# Redesigning a helical minibinder for Moraxella threonylcarbamoyl-AMP synthase

A tyrosine on a loop, followed directly by a pair of aspartates, marked this site on threonylcarbamoyl-AMP synthase from Moraxella. Every structure and binding outcome described here came from computation, with none measured by experiment.

Target sequence: MCAYNMPKNGQNTVNENTADMSTSASADKAGSLSDERQFSHMFHVEQLDKAVQYLQSGGVLAYPSESVWGLGCDAFCEQAVREILRIKNRPEEKGVIVLANHADVLKPLLADLPDDEQQQLIARAADNVVRHDGQAVQAKTWLVPVAAAAGIPSWLTGQFDSLAVRITPHPILQKLCEGLKSAHNPYGFLVSTSCNPSGCEPAMNFEQAASYFYDDVGYLLAQNLGFDKPSQIVNLLTDEVLR

Starting binder: DYDYDYDDSDNEEYKEITKEYKALAKIVTRELARLHRLREEIARNDGDKKAIRFVDKLIDRLFKIFHRISKLIRAAEREARAAREARRRERERR

Backbone model:
């Protein structure tokens, strides 16, 4: 029932790259940015630098996360974020969750608060998992206040004054976020949504993700962490669990 | 929202072609997943670089097939949409 139909995107009849579509599976590599977003790429964990380049060029990536597979992009690439919103049928007003590799990246978001409070909140955010019997079993997503000068675009926060940030415990995603740090994306934020079209169940593995998206997205070949639950949502200022 | 007025015989043909391509894509993705698990096992044990490169070549070839199947699915879905739009415009003239 929940089948993702190939969208009619990328009709670049103005671009010369759409010639000879009957037989050629050849390289359409010399194309516009819209052509690059139509390429699907498969990345092994040893190829994270290539996955970073793909994301920085506007690619949408299916990747294993803490519980389910995720669908994401460079958080500062507006066009890629809007493509994810279209896929998810998600209104911009609701904002999106982003992944970060370390709590220290939150410091510019907290800049309107006193320095001692900033240090306390960063330390709180570093406690990024729920543990049972010493085992990490669930990640946390922090609702982080956003300082006026933090440079967070509205497509991430939506109608809210806060940004939802998960300090990911996933080692491969930590490396991916670190690689994304750049002048364009100074935080190294990776957008995080469940890997499914609107109205479908989240993909739990590569095969399910590929059955949704085929070559419309790239794929990171790794394993999820096996957590049973989606992340907690926690208010960073109060440490109160909201969900 | 379904379109009751389109000719089901044309649309049914495109549905069958798309269904066959999607079944083939599913087989290829299953084999890609199996090769990836093998790759991870080789890396975990001795990290034999020749074996990893060989498996990576197989994965790359299967992914090219997956990409070609994806293009066929996309083309079939474009044809189905074009046929529906043509029938819709014909109804609007009447």
């Amino acid at each position: 029932m929940c089948a993702y139909n190939m969208p009619k995107n990328g009709q670049n009849t103005v671009n010369e790259n759409t010639a000879d579509m009957s037989t050629s599976a050849s390289a359409d590599k010399a194309g516009s940015l819209s052509d690059e977003r139509q390429f699907s790429h498969m990345f092994h964990v040893e190829q994270l630098d290539k996955a970073v380049q793909y994301l920085q060029s506007g690619g949408v990536l299916a990747y294993p996360s803490e519980s389910v597979w995720g669908l994401g992009c460079d958080a500062f690439c507006e066009q890629a974020v809007r493509e994810i919103l279209r896929i998810k049928n998600r209104p911009e007003e609701k904002g999106v969750i982003v992944l970060a590799n370390h709590a220290d990246v939150l410091k510019p978001l907290l800049a309107d608060l006193p320095d001692d409070e900033q240090q306390q909140l960063i330390a709180r955010a570093a406690d990024n998992v729920v543990r049972h019997d010493g085992q990490a079993v669930q990640a946390k997503t922090w609702l982080v206040p956003v300082a006026a000068a933090a440079g967070i675009p509205s497509w991430l926060t939506g109608q809210f004054d806060s940004l939802a940030v998960r300090i990911t415990p996933h080692p491969i995603l930590q490396k991916l976020c670190e690689g994304l740090k750049s002048a364009h994306n100074p935080y190294g934020f990776l957008v995080s949504t469940s890997c499914n079209p609107s109205g479908c169940e989240p993909a739990m593995n590569f095969e399910q993700a590929a059955s949704y998206f085929y070559d419309d997205v790239g794929y990171l070949l790794a394993q999820n962490l096996g957590f049973d639950k989606p992340s907690q949502i926690v208010n960073l200022l109060t440490d109160e669990v909201l969900r | 929202d379904y379109d009751y007025d389109y000719d089901d015989s044309d649309n049914e043909e495109y549905k069958e072609i798309t269904k066959e391509y999607k079944a083939l894509a599913k087989i290829v993705t299953r084999e890609l997943a199996r090769l990836h698990r093998l790759r991870e096992e080789i890396a975990r044990n001795d990290g034999d670089k020749k074996a990893i490169r060989f498996v990576d070549k197989l994965i790359d070839r299967l992914f090219k097939i997956f990409h070609r199947i994806s293009k066929l699915i996309r083309a079939a879905e474009r044809e189905a949409r074009a046929a529906r739009e043509a029938r819709r415009r014909e109804r609007e003239r009447r």

The 94-residue binder presented two helices. Helix 1 met the target's tyrosine, Y214, along with F206 and A210, while helix 2 ran past the target's S40–H44 loop and the aspartates D215 and D216. Each variant was built on and compared with the incumbent, the best design up to that point.

## 1. R81W

R81W scored about level with the incumbent and was not kept. Late in helix 2, the arginine had rested against target K8, and the tryptophan lay against target P7 instead. Trading one peripheral contact for another apparently mattered little.

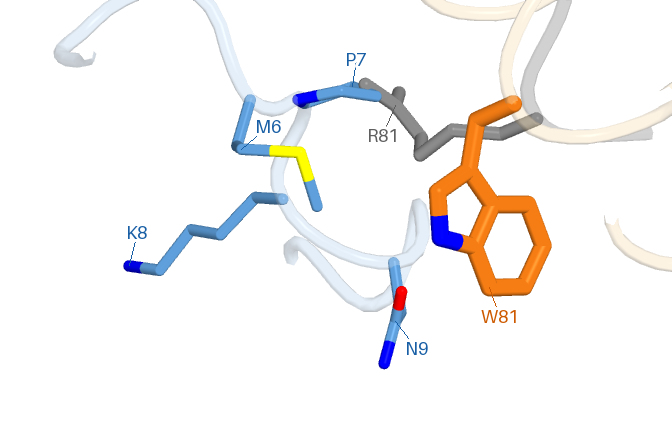
R81W near target M6, P7, K8 and N9, with the old side chain gray, the new one orange and target residues blue. In every panel, a dashed line is a polar contact in that particular model; the text goes by what most predictions agree on, which may be fewer bonds.

## 2. H36L+S70K

With H36L+S70K, predicted affinity fell. On helix 1, leucine touched target F206 and L221 but could not make histidine's hydrogen bond to the L221 backbone. On helix 2, K70 formed salt bridges with target D215 and D216, while binder R74 lost its bridge to D215. The pose shifted, and the new charge pairs may have partly just replaced an existing one. Neither change was tested alone.

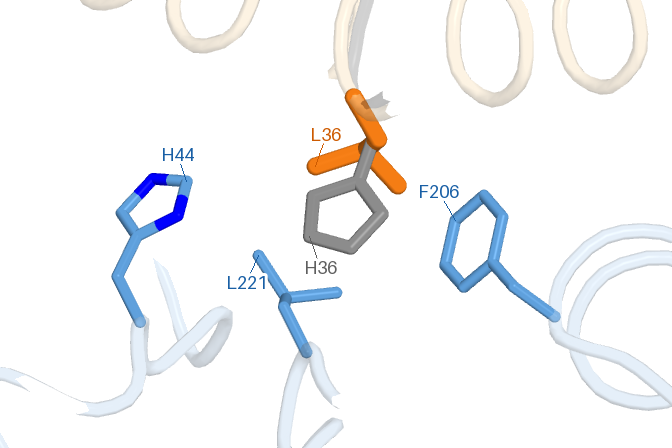
H36L beside target H44, F206 and L221, with the old binder overlaid on the new pose.

## 3. D56Q+R74L

D56Q+R74L came out far behind in the prediction, with no reliable binding pose. Both positions lay on helix 2. D56 had only grazed target H44, whereas R74 had touched target M6 and paired with D215 and D216. Removing a positive charge beside those aspartates was a plausible cause, though D56Q may have contributed.

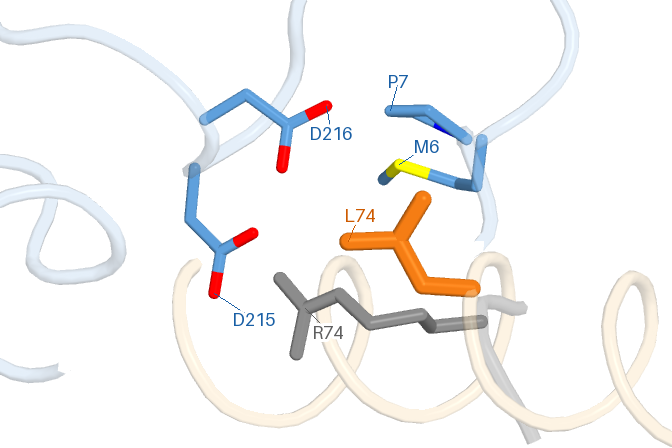
R74L overlaid on the earlier pose, near target M6, P7, D215 and D216.

## 4. A25G+R78P

A25G+R78P scored below the incumbent. Binder A25, on helix 1, had sat against target Y214, and R78, on helix 2, had only brushed target Q11. Neither replacement held a steady contact, and the pose moved. Glycine and proline both tend to destabilize helices, so either could have been costly.

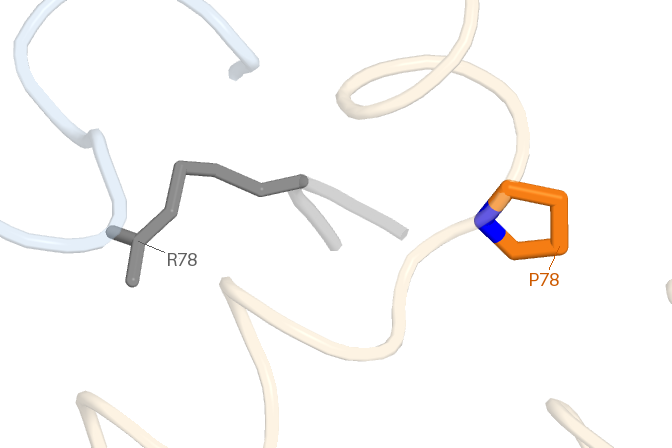
R78P with the old binder overlaid on the new pose and no target residue close enough to draw.

## 5. A25G

For A25G alone, predicted affinity also fell. The contact with target Y214 disappeared, and the binder shifted so that its S70 touched that ring. Glycine was therefore enough to cause a loss without the proline, probably by removing a small, well-placed methyl group or by loosening the helix.

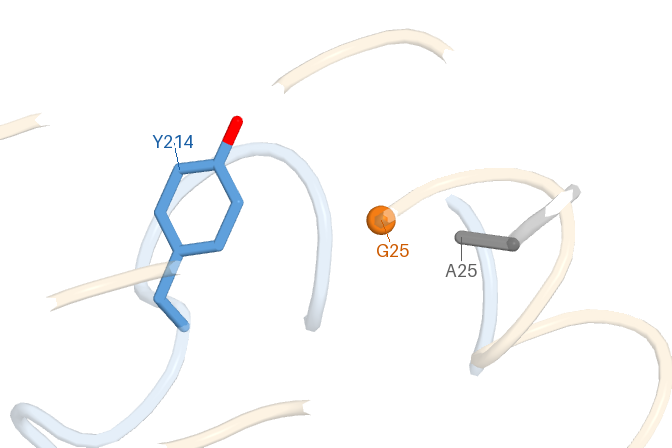
A25G next to target Y214.

## 6. A33F

A33F came out behind in the prediction. Alanine on helix 1 had scarcely reached target F206, and phenylalanine made full contact with it. However, the pose shifted, separating binder L32 from F206, binder F63 from target H41 and binder S70 from target D215. The large ring seemed to gain its contact at the expense of others.

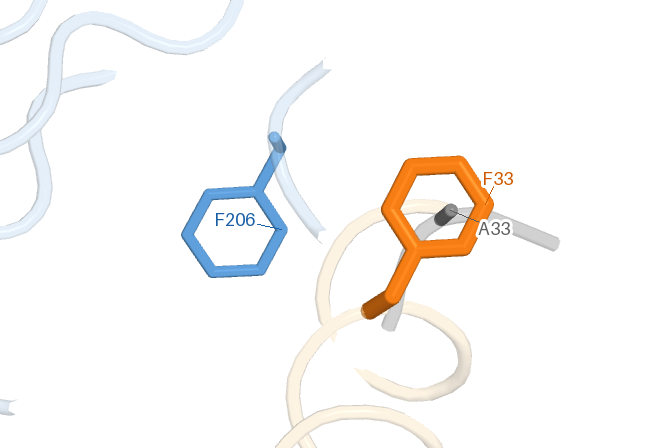
A33F next to target F206.

## 7. R81Y

R81Y left predicted affinity essentially unchanged, and the starting design remained the incumbent. Tyrosine gave up arginine's contact with target K8 and found no lasting partner, while binder R74 lost its salt bridge to target D215. As with tryptophan, an aromatic ring at this edge offered no evident benefit.

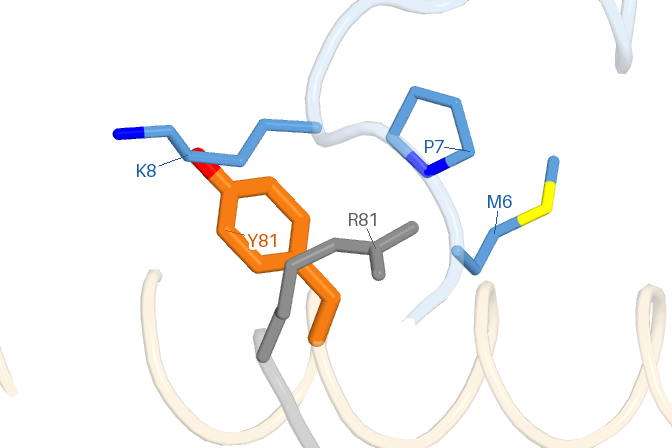
R81Y near target M6, P7 and K8.

## 8. F66M+S70N

F66M+S70N scored above the starting design and became the incumbent. On helix 2, methionine kept phenylalanine's contact with target Y214 but let go of A210. Serine had merely touched target D215, whereas asparagine lay against Y214 and hydrogen-bonded to D215 and D216, a good match for an amide that can donate to carboxylates.

In the shifted pose, binder A33 reached target F206, binder F63 exchanged target H41 for D215 and Y219, and binder R74 lost its bridge to D215. The gain belonged to the pair, since neither change was isolated.

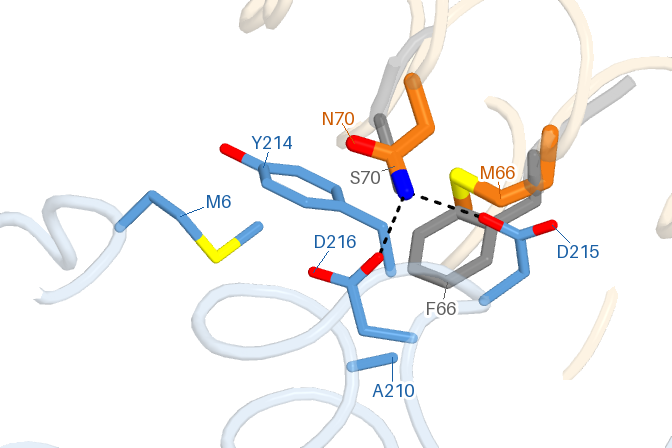
S70N and F66M among target M6, A210, Y214, D215 and D216.

## 9. K22R+F63L

The prediction put K22R+F63L roughly even with the incumbent, which stayed. Position 22 on helix 1 only skimmed target Y214 with either side chain. On helix 2, F63 had spanned target S40, M42, D215 and Y219, and leucine retained just M42. The ring's wider reach appeared dispensable, at least alongside K22R.

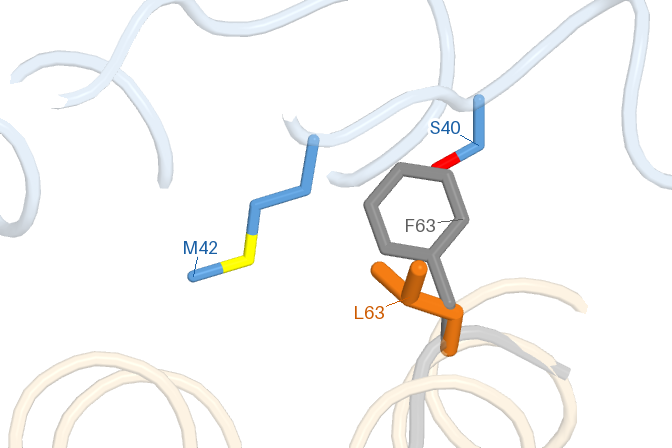
F63L beside target S40 and M42, with the old binder overlaid on the new pose.

## 10. K22A+E77V

Predicted affinity fell steeply with K22A+E77V, and no dependable pose emerged. Binder K22 had made only glancing contact with target Y214, as had E77, on helix 2, with target N5. These contacts did not explain so large a loss.

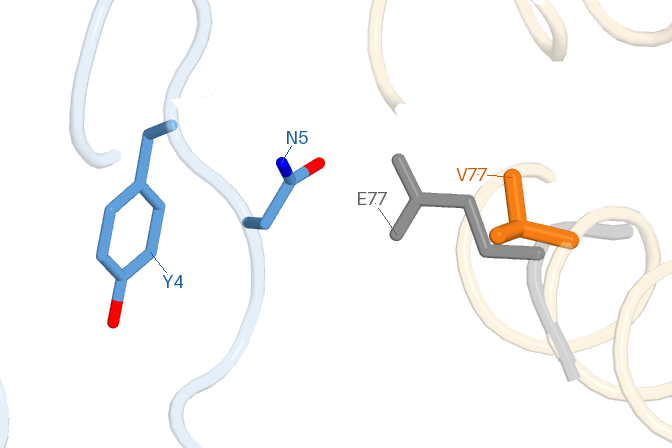
E77V overlaid on the earlier pose, near target Y4 and N5.

## 11. R39Q+R81T

R39Q+R81T scored far below the incumbent and could not be placed confidently on the target. R39, on helix 1, had lain against target H44 and formed a salt bridge with E46. Binder R81 had touched the like-charged target K8. Since position 81 had tolerated other replacements, suspicion fell more on glutamine, perhaps a poorer partner for H44, but the changes were not separated.

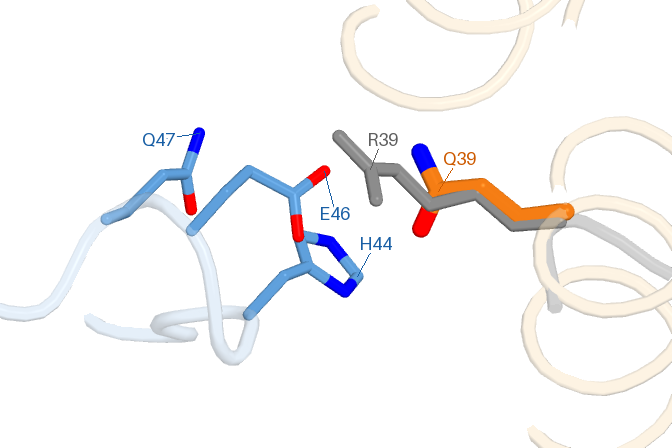
R39Q overlaid on the earlier pose, near target H44, E46 and Q47.

## 12. R74K+R81N

R74K+R81N came out ahead in the prediction and took over as incumbent. Lysine preserved the salt bridge to target D216 while dropping arginine's contact with Y214. N81 made no steady contact, ending the close approach of a positive charge to target K8. That relief may have helped, but tryptophan and tyrosine had removed the same charge from the starting design without gain, so the cause remained uncertain.

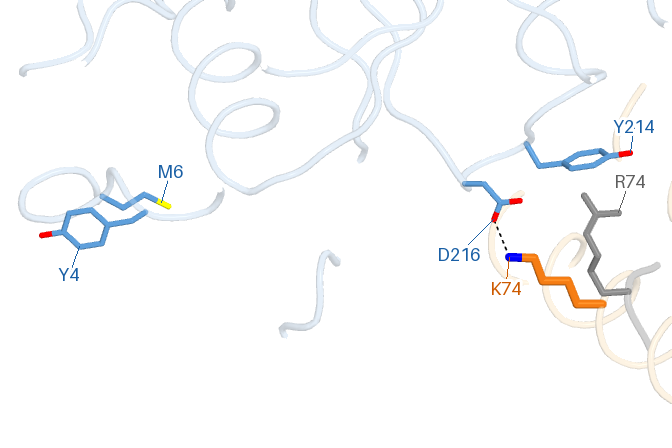
R74K near target Y4, M6, Y214 and D216.

## 13. A25T+K74P

Under A25T+K74P, predicted affinity dropped sharply and the model found no trustworthy pose. Threonine put a branched side chain where binder A25 had fitted against target Y214. Proline removed the charge that paired with target D216 and probably disturbed helix 2. Either could account for the result.

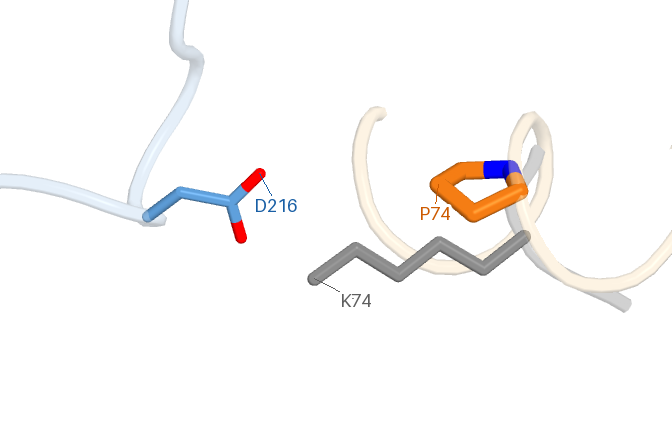
K74P overlaid on the earlier pose, near target D216.

## 14. R39Y

R39Y raised predicted affinity and became the incumbent. Tyrosine kept the contact with target H44 but lost the salt bridge to E46, and binder D56 gained a hydrogen bond to target Q47. The bridge was thus dispensable. Arginine and tyrosine both offer a long reach and a flat face, which may suit the histidine ring better than glutamine's small amide.

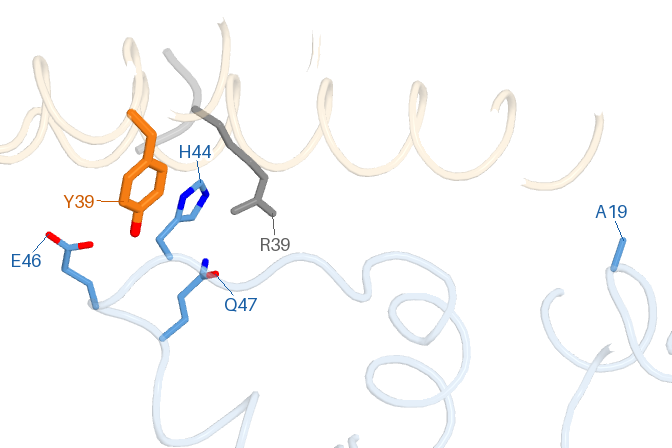
R39Y among target A19, H44, E46 and Q47.

## 15. D60E+N70S

D60E+N70S scored below the incumbent and was dropped. Position 60 on helix 2 touched target S40 with either acid. Serine at 70 kept the contact with target Y214 and the hydrogen bond to D215 but lost the one to D216, while binder H36 gained a bond to the target's L221 backbone. Serine's shorter reach was a likely cause, although D60E could not be excluded.

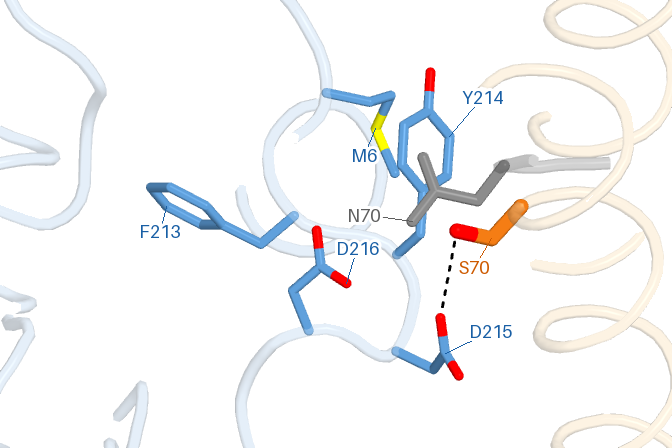
N70S near target M6, F213, Y214, D215 and D216.

## The resulting design

The best design overall carried R39Y+F66M+S70N+R74K+R81N. It scored far above the start, with a confidently predicted interface.

Final binder: DYDYDYDDSDNEEYKEITKEYKALAKIVTRELARLHRLYEEIARNDGDKKAIRFVDKLIDRLFKIMHRINKLIKAAEREANAAREARRRERERR

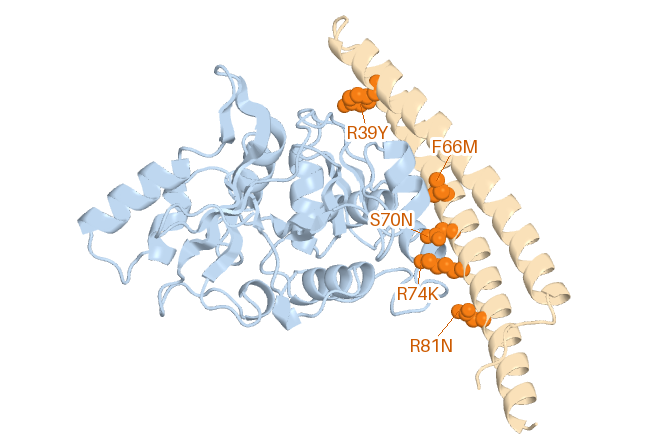
The final complex, with the target pale blue, the binder pale orange and side chains that differ from the start as orange spheres.

## What the predictions favored at this site

The predictions favored surrounding target Y214 with modest side chains: binder A25, M66, N70 and I73. Beside target D215 and D216, they favored hydrogen-bond donors at binder 67 and 70 and a positive charge at 74, with H67 bonding to D215, N70 to both and K74 pairing with D216.

Binder T29, L32 and a small A33 covered target F206, while L32 and I59 met target M42. Target H44 was flanked by binder H36, D56 and Y39, where an aromatic ring was preferred to arginine. Binder 63 accepted phenylalanine or, alongside K22R, leucine, and 81 needed no steady contact.

The clearest things to avoid were glycine at binder 25 and phenylalanine at 33. Paired changes also argued, less conclusively, against helix prolines, an uncharged residue at 74, leucine at 36, glutamine at 39 and the combination K22A+E77V.